Target, a phage tail assembly chaperone-like domain-containing protein from Micromonas pusilla virus PL1: MNRSQLVEKLIKESDPMPAYYSFLETWESIKFPPGHEKPPKAEFEAKLQALVDAQPLSKLREERNVLLDKTDKYTTPDYPHADEAAKQAWLDYRQVLRNLPSTATPTLDKDGNLGGFEWPAVPA
Starting binder, a nanobody: QVQLVESGGGLVQAGGSLRLSCAASRRLSDFYAVAWFRQAPGKEREFVAKILSPLGVTTYGDSVKGRFTISRDKGKNTVYLQMDSLKPEDTAVYYCAASDSRPGGSGRKDYAYWGQGTQVTVSS

Co-folded model of the target and the binder:
């Protein structure tokens, strides 16, 4: 999500939710109906910064989950691995994938492109 | 020496479709990632899509998700970008890129090999 999308996400979490609104990228840009108070600026900006800070890891998890889904078949009892070493290589690969959110420091550039790490090698 | 040659660019009306091709001088299996990037006039190169080897996992930039599809034909050493529901903002030079590393990212600096580009122009 870009910054504008995260601002709207926080607006949509309001209770009560405003009947209509407009926004750009800042707390100051938010306009609510007359009589509808905006959330306190400091609280809103803290929540917004936390969401911004979480975006690289969130995107890493999304892409990592696709790799786990694609390789689920190698964990089934029926899969015809060539030998135990071949099976173990897939299990190890998947364990590295599961650990990536803890071991990698992913980044997003200003265009939202994920970076700052490498994927583990896929077993032969 | 690695060569990547893009083709399939041209002029198309908004809402239309184009299919780009990237022919590689090496087997596609020799790369861990092949990607499409684009550059509109006065803008930085933007990630469009990538396909990771050997699993064939695909990733898309947020602005093209649901409209563009990356695919490959290993027999022809060719990667494709099917572009549907084209918009004027898709107007750019489209570049094919390839990497010997396993980029966790989608940044241009993760890619060592680049084609010369093919122009796509979407008229309103």
């Amino acid at each position: 999500m870009n910054r504008s999308q995260l601002v709207e996400k926080l607006i949509k979490e309001s209770d009560p939710m405003p009947a209509y609104y407009s926004f750009l990228e800042t707390w100051e840009s938010i306009k609510f109906p007359p009589g509808h108070e905006k959330p306190p600026k400091a609280e809103f900006e803290a929540k917004l910064q936390a969401l911004v800070d979480a975006q690289p890891l969130s995107k890493l998890r999304e892409e990592r989950n696709v790799l786990l889904d694609k390789t689920d078949k190698y964990t089934t009892p029926d899969y015809p691995h060539a030998d135990e070493a071949a099976k173990q290589a897939w299990l190890d690969y998947r364990q590295v994938l599961r650990n990536l959110p803890s071991t990698a420091t992913p980044t997003l550039d200003k265009d939202g492109n994920l970076g700052g790490f490498e994927w583990p090698a896929v077993p032969a | 020496q690695v060569q990547l040659v893009e083709s399939g660019g041209g002029l198309v009306q908004a809402g239309g479709s184009l299919r780009l091709s990237c022919a590689a001088s090496r087997r596609l299996s020799d790369f861990y990632a092949v990607a499409w990037f684009r550059q509109a006039p006065g803008k930085e190169r933007e990630f469009v899509a990538k396909i990771l080897s050997p699993l064939g996992v695909t990733t898309y930039g947020d602005s093209v998700k649901g409209r563009f599809t990356i695919s490959r034909d290993k027999g022809k050493n060719t990667v494709y970008l099917q572009m549907d529901s084209l918009k004027p903002e898709d107007t750019a030079v489209y570049y094919c890129a390839a990497s010997d590393s396993r980029p966790g990212g989608s940044g241009r600096k993760d890619y060592a090999y680049w084609g010369q580009g093919t122009q796509v122009t979407v008229s309103s």

Residues are numbered sequentially along each chain, so binder numbers do not follow an antibody scheme. Structures and effects alike are computed, not measured: each effect comes from comparing how a structure prediction model rates the interface before and after a change. Whether any of these binders really binds is unknown.

The site on the target has two parts. One is helical, with acidic E63 beside V66, L67, K70 and T71. The other is the chain running from L114 through F117 and W119 to V122, which offers backbone groups as well as the large aromatic ring of W119. In the starting model, the binder's CDR2 covers the helical part. K50 forms a salt bridge with the target's E63, V57 rests against V66, L67 and K70, and L55 reaches T71 and V122. P54 also meets V122. Framework residue D62 pairs with the target's K59, while K65 sits near that same lysine with a like charge. CDR3 runs along the other part: R102, P103, G104 and S106 all form hydrogen bonds there, most of them between backbones.

Variant 1: G105L

It is G105L whose consequences for binding are reported here: predicted binding worsens, and the starting binder remains the working design. G105 sits in CDR3, where it only grazes the target's L114, G115 and F117. With leucine there, the model no longer settles on a reliable placement, so the new contacts cannot be read. A likely reason is size: glycine has no side chain, and leucine brings a bulky one into a close-fitting stretch.

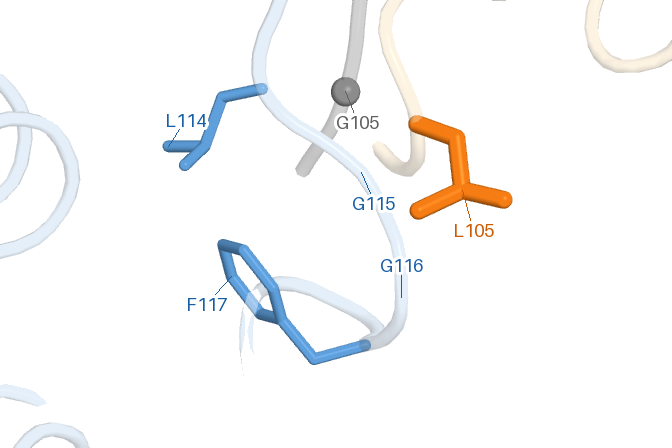
Close-up of G105L, with the old side chain gray, the new one orange and the target's L114, G115, G116 and F117 blue. Dashes in these pictures mark polar contacts in a single prediction; the description keeps to bonds found in a majority of the models.

Variant 2: L52P

When L52P is introduced, the complex with the target is predicted to be weaker, and the working design is unchanged. L52 is a CDR2 residue that lies at the margin of the target's W119, making only slight contact. The proline variant gives no dependable pose, so its own contacts stay unknown. Proline is smaller than leucine and also restricts the backbone, and either property could plausibly disturb this loop.

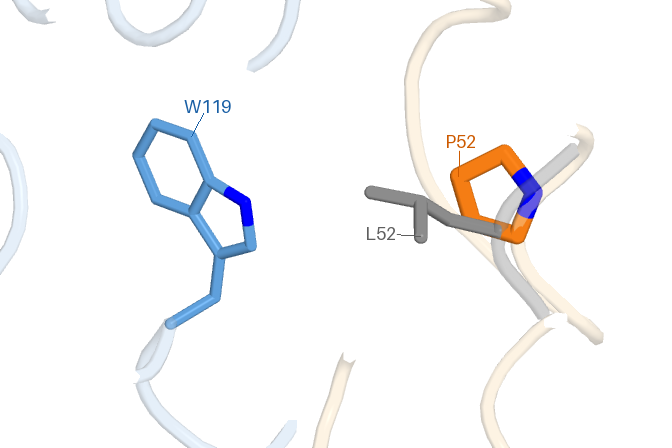
Close-up of L52P, laid onto the earlier design's pose, with the target's W119.

Variant 3: T59H

T59H probably impairs binding, according to the model, and the working design stays as it is. T59, in CDR2, rests against the target's E63, the same acidic residue that K50 holds by a salt bridge. Histidine is larger and can carry a positive charge, which might look suitable beside a glutamate. Yet the model finds no trustworthy arrangement for H59, and the contacts do not explain why.

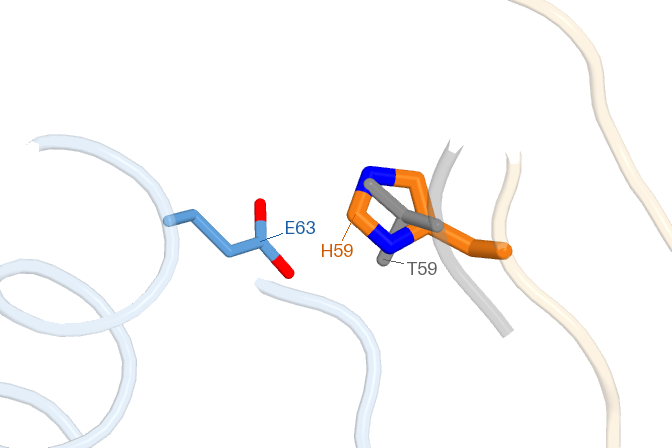
Close-up of T59H, with the target's E63.

Variant 4: G105A

The predicted outcome of G105A is a loss of binding to the target, so the working design is kept. This is the CDR3 glycine again, lying lightly against the target's L114, G115 and F117. Alanine adds just one methyl group, but the predicted placement is again too uncertain to interpret. Taken with G105L, this suggests that position 105 has little tolerance for a side chain, even a small one.

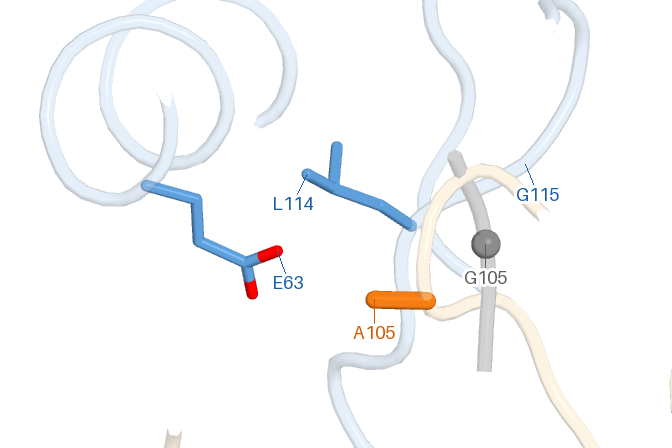
Close-up of G105A, with the target's E63, L114 and G115.

Variant 5: L52V

With L52V in place, the binder is predicted to bind the target more loosely, and the working design carries on without it. L52 makes its slight contact with the target's W119 from CDR2. Valine is still greasy but shorter, and the model does not commit to a pose for it. Since valine keeps the hydrophobic character, leucine's greater reach may be what matters here, and that reading also fits the loss with proline.

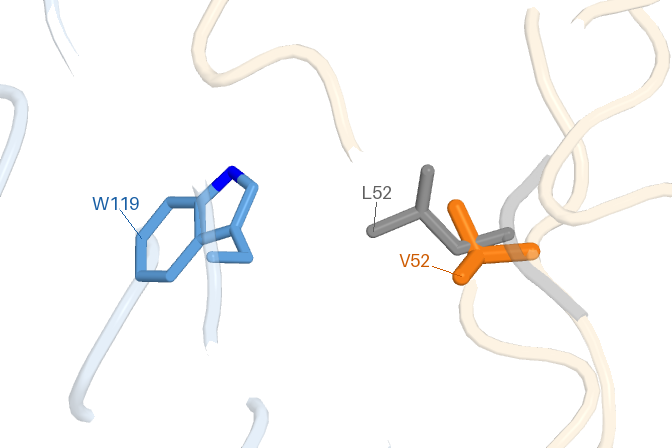
Close-up of L52V, with the target's W119.

Variant 6: G104F

It is G104F whose consequences for binding are reported here: binding is predicted to worsen, and the working design does not change. G104, in CDR3, forms a hydrogen bond between its backbone and that of the target's F117. Phenylalanine replaces the smallest residue with a large aromatic one, and no reliable pose emerges. The added bulk probably makes it harder for the loop to lie close to the target's chain.

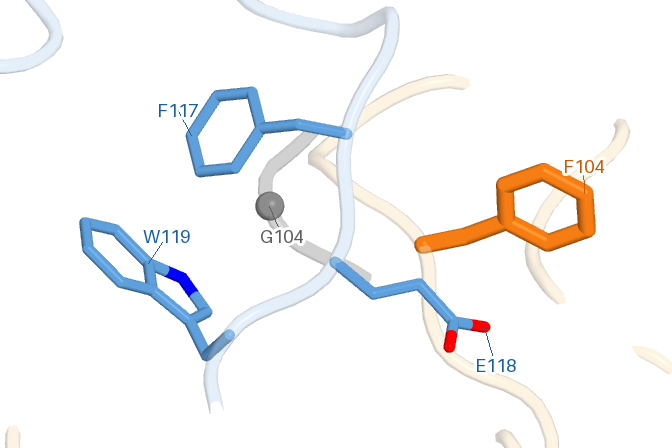
Close-up of G104F, laid onto the earlier design's pose, with the target's F117, E118 and W119.

Variant 7: R102V

When R102V is introduced, the complex with the target is computed to be weaker, and the working design remains in force. R102 is among the busiest residues of CDR3. Its backbone bonds with that of the target's W119, its side chain also hydrogen-bonds to the W119 backbone, and it lies against W119 and A121. Valine has no polar group in its side chain, so it cannot supply that second bond. Its actual pose is uncertain, but losing the polar reach of arginine is a plausible cause.

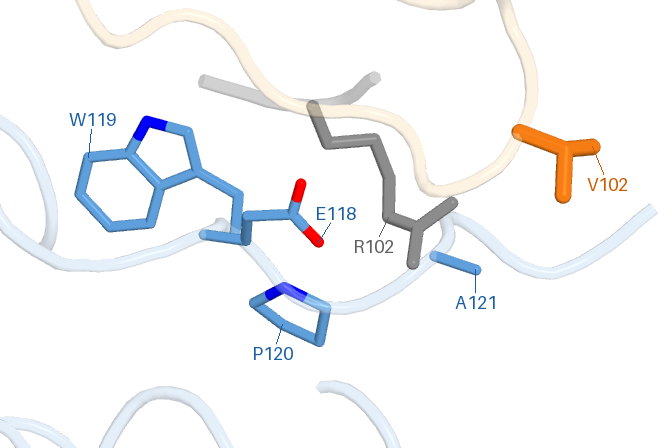
Close-up of R102V, laid onto the earlier design's pose, with the target's E118, W119, P120 and A121.

Variant 8: T59Y

T59Y probably improves binding, on the model's reckoning, and the variant becomes the new working design. T59 touches only the target's E63. Y59 still lies against E63, now hydrogen-bonds through its side chain to the E63 backbone, and extends onto V66. Nearby, L55 gains contact with the target's W90, while D62 gives up its salt bridge with K59. Tyrosine combines a broad ring with a polar hydroxyl, which likely suits a spot where a backbone group and a greasy valine lie side by side.

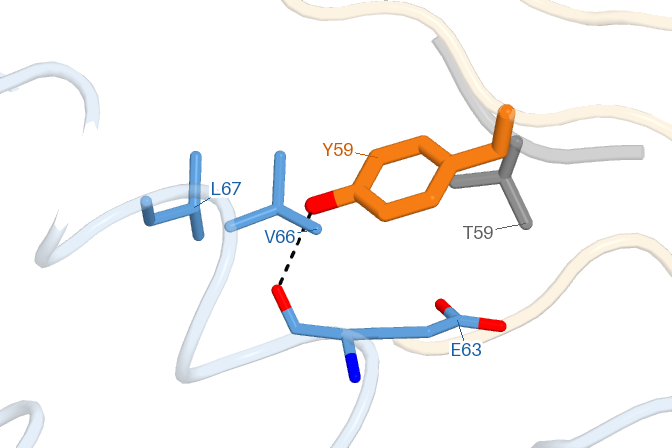
Close-up of T59Y, with the target's E63, V66 and L67.

Variant 9: P103R

The predicted outcome of P103R is a gain in binding to the target, and R103 joins Y59 in the working design. P103, in CDR3, hydrogen-bonds through its backbone to the target's W119. That bond is absent with arginine, which merely skims F117, E118 and W119. On contacts alone this looks like a poor exchange, so the gain is not fully explained. A positive side chain close to acidic E118 may offer some favorable attraction.

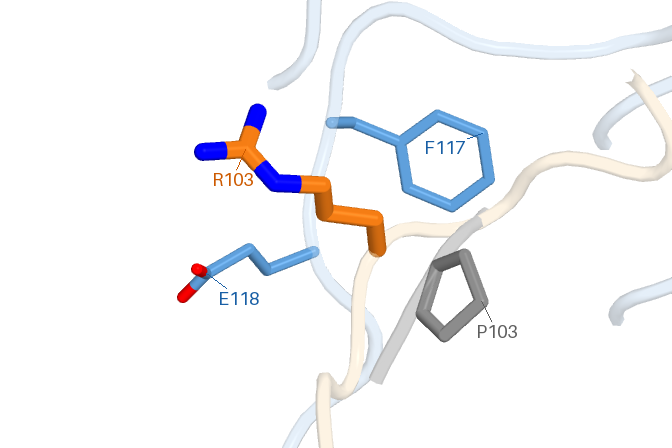
Close-up of P103R, with the target's F117 and E118.

Variant 10: G107K

With G107K in place, the binder is predicted to bind the target more loosely, and the working design keeps its glycine. G107 lies near the end of the CDR3 contact stretch, just within reach of the target's D109 and N113. K107 makes far more of the area: it rests on both residues and hydrogen-bonds to the target's T107. Meanwhile, G104 loses its backbone bond with F117. The new contacts apparently do not repay what the longer side chain disturbs elsewhere in the loop.

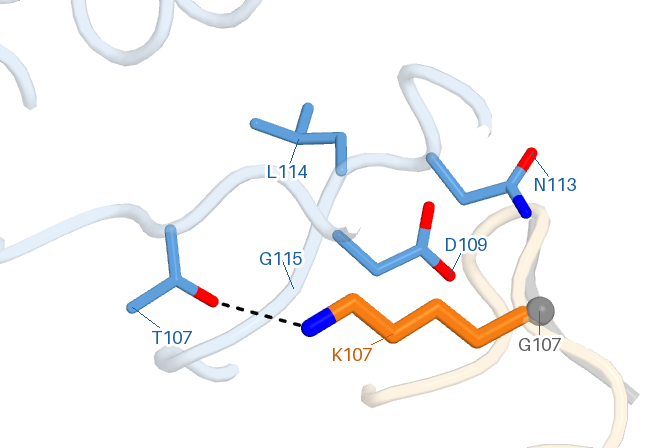
Close-up of G107K, with the target's T107, D109, N113, L114 and G115.

Variant 11: G105Y

It is G105Y whose consequences for binding are reported here: the model has binding worsen, and the working design stands. G105 has only faint contact with the target's L114 and G115. Y105 turns to W119 and lies against it, but Y32 of CDR1 loses its own contact with that tryptophan. One aromatic contact seems to replace another rather than add to it. As with leucine and alanine, a side chain at 105 is predicted to cost more than it brings.

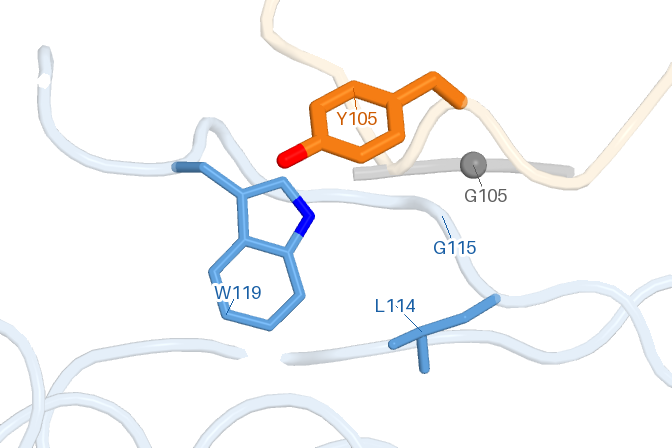
Close-up of G105Y, with the target's L114, G115 and W119.

Variant 12: K50L

When K50L is introduced, the complex with the target is predicted to be much weaker, and the working design retains its lysine. K50, in CDR2, forms the salt bridge with the target's E63. Leucine is hydrophobic and uncharged, so it cannot make that pairing, and the model reaches no firm pose. The large predicted loss is consistent with E63 needing a positive partner.

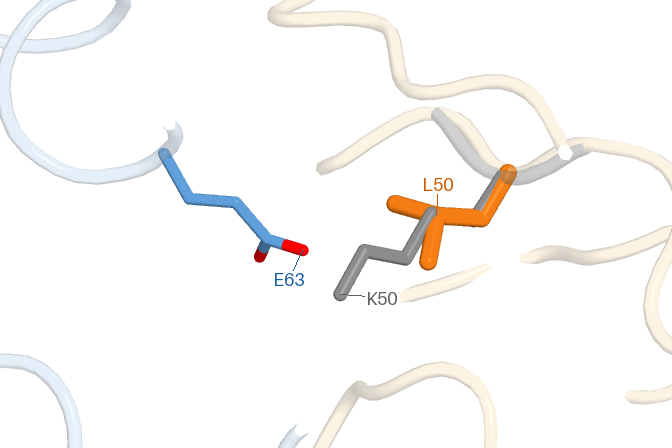
Close-up of K50L, laid onto the earlier design's pose, with the target's E63.

Variant 13: S53N

S53N probably improves binding, by the same computed comparison, and N53 enters the working design beside Y59 and R103. Neither S53 nor N53 keeps a steady contact with the target, so any benefit must be indirect. Around it, L52 now rests on the target's W119, L55 reaches Y93 and R102 meets E118, although G104 loses its backbone bond with F117. A slight resettling of CDR2 could account for this, but the contacts do not show how asparagine brings it about.

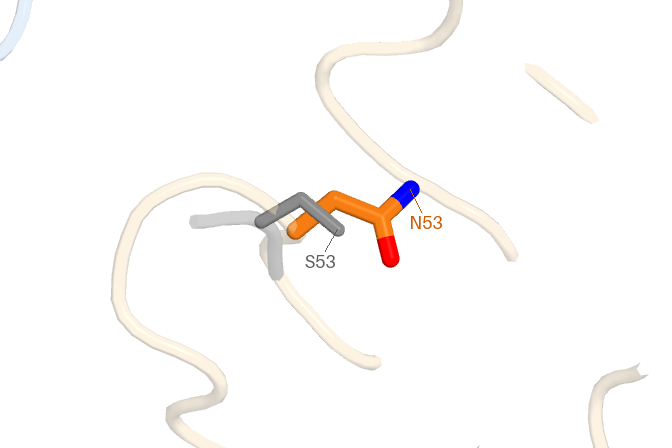
Close-up of S53N, where no target residue is close enough to be drawn.

Variant 14: V57E

The predicted outcome of V57E is a loss of binding to the target, and the working design keeps valine. V57 sits in CDR2 against the target's V66, L67 and K70. E57 holds on to L67 alone. L55 also loses T71 and Y93, and R102 loses E118. The nearby K70 might seem to invite an acid, but a charged side chain is probably a poor match for the greasy surface of V66 and L67.

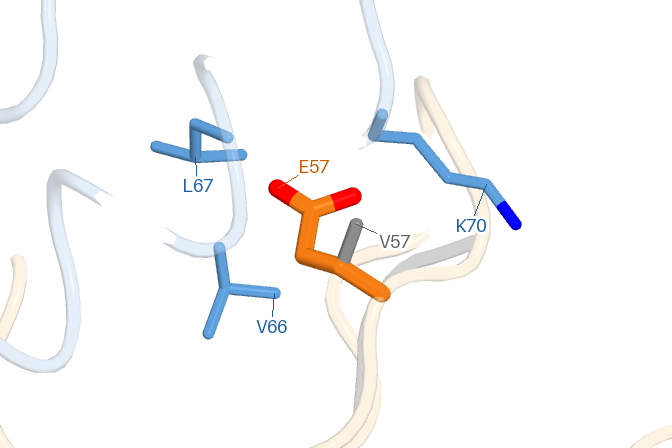
Close-up of V57E, with the target's V66, L67 and K70.

Variant 15: G104F

With G104F tried again, now on the improved background, the binder is predicted to bind the target far more loosely, and the working design is unchanged. G104 here has only a light touch on the target's W119. This time the pose can be read: F104 lies against L114 and W119. In exchange, Y32 and L52 both lose W119, and L55 loses Y93. The large ring probably crowds out neighbors that already share the tryptophan.

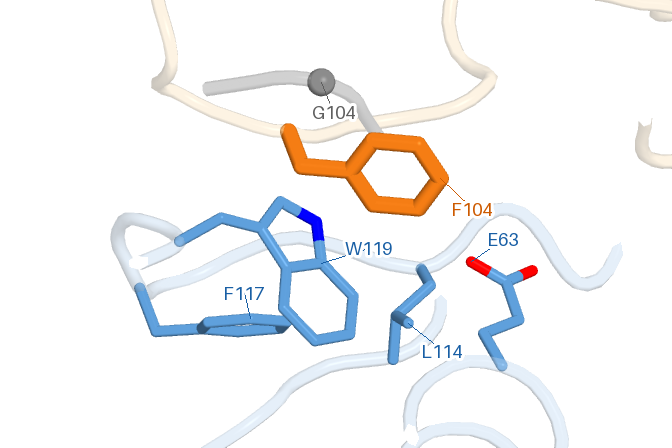
Close-up of G104F, with the target's E63, L114, F117 and W119.

The final design

The best design overall is the one carrying T59Y + P103R + S53N, and it is predicted to bind far better than the starting binder: QVQLVESGGGLVQAGGSLRLSCAASRRLSDFYAVAWFRQAPGKEREFVAKILNPLGVTYYGDSVKGRFTISRDKGKNTVYLQMDSLKPEDTAVYYCAASDSRRGGSGRKDYAYWGQGTQVTVSS

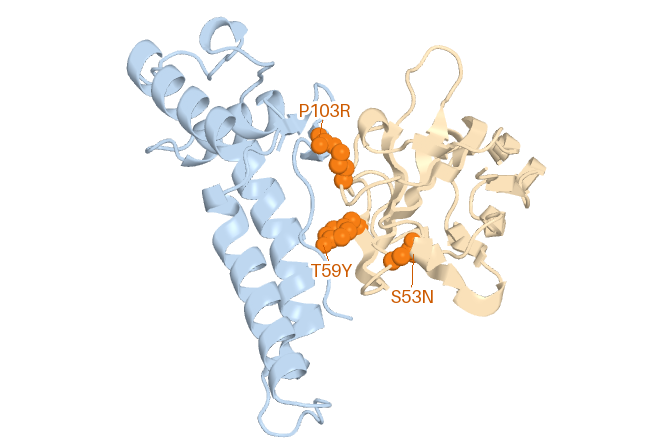
The whole final complex, with the target pale blue, the binder pale orange and the side chains that differ from the start shown as orange spheres.

What this target wants from a binder

On the helical side, the predictions favor a positive residue at 50 to pair with the target's E63, and tyrosine at 59, which hydrogen-bonds to the E63 backbone and covers V66. Histidine at 59 is not an equivalent substitute. Position 57 is best kept small and hydrophobic against V66 and L67, without an acidic charge. L55 spans K70, T71, W90, Y93 and V122 in the final model, which suggests a useful greasy anchor, though no substitution tests it.

On the other side, W119 is the center. Y32 and L52 rest on it, and leucine at 52 is favored over valine or proline. R102 holds the W119 backbone and, in the final model, also forms a salt bridge with E118, so a long, positive side chain suits that position better than valine. Arginine at 103 and asparagine at 53 are each predicted to help, but for reasons the contacts leave partly open.

The main thing to avoid is bulk in the CDR3 glycines. Every side chain tried at 104, 105 and 107 is predicted to weaken binding, even where it gains contacts of its own. A new contact is worth having here only if the neighbors keep theirs.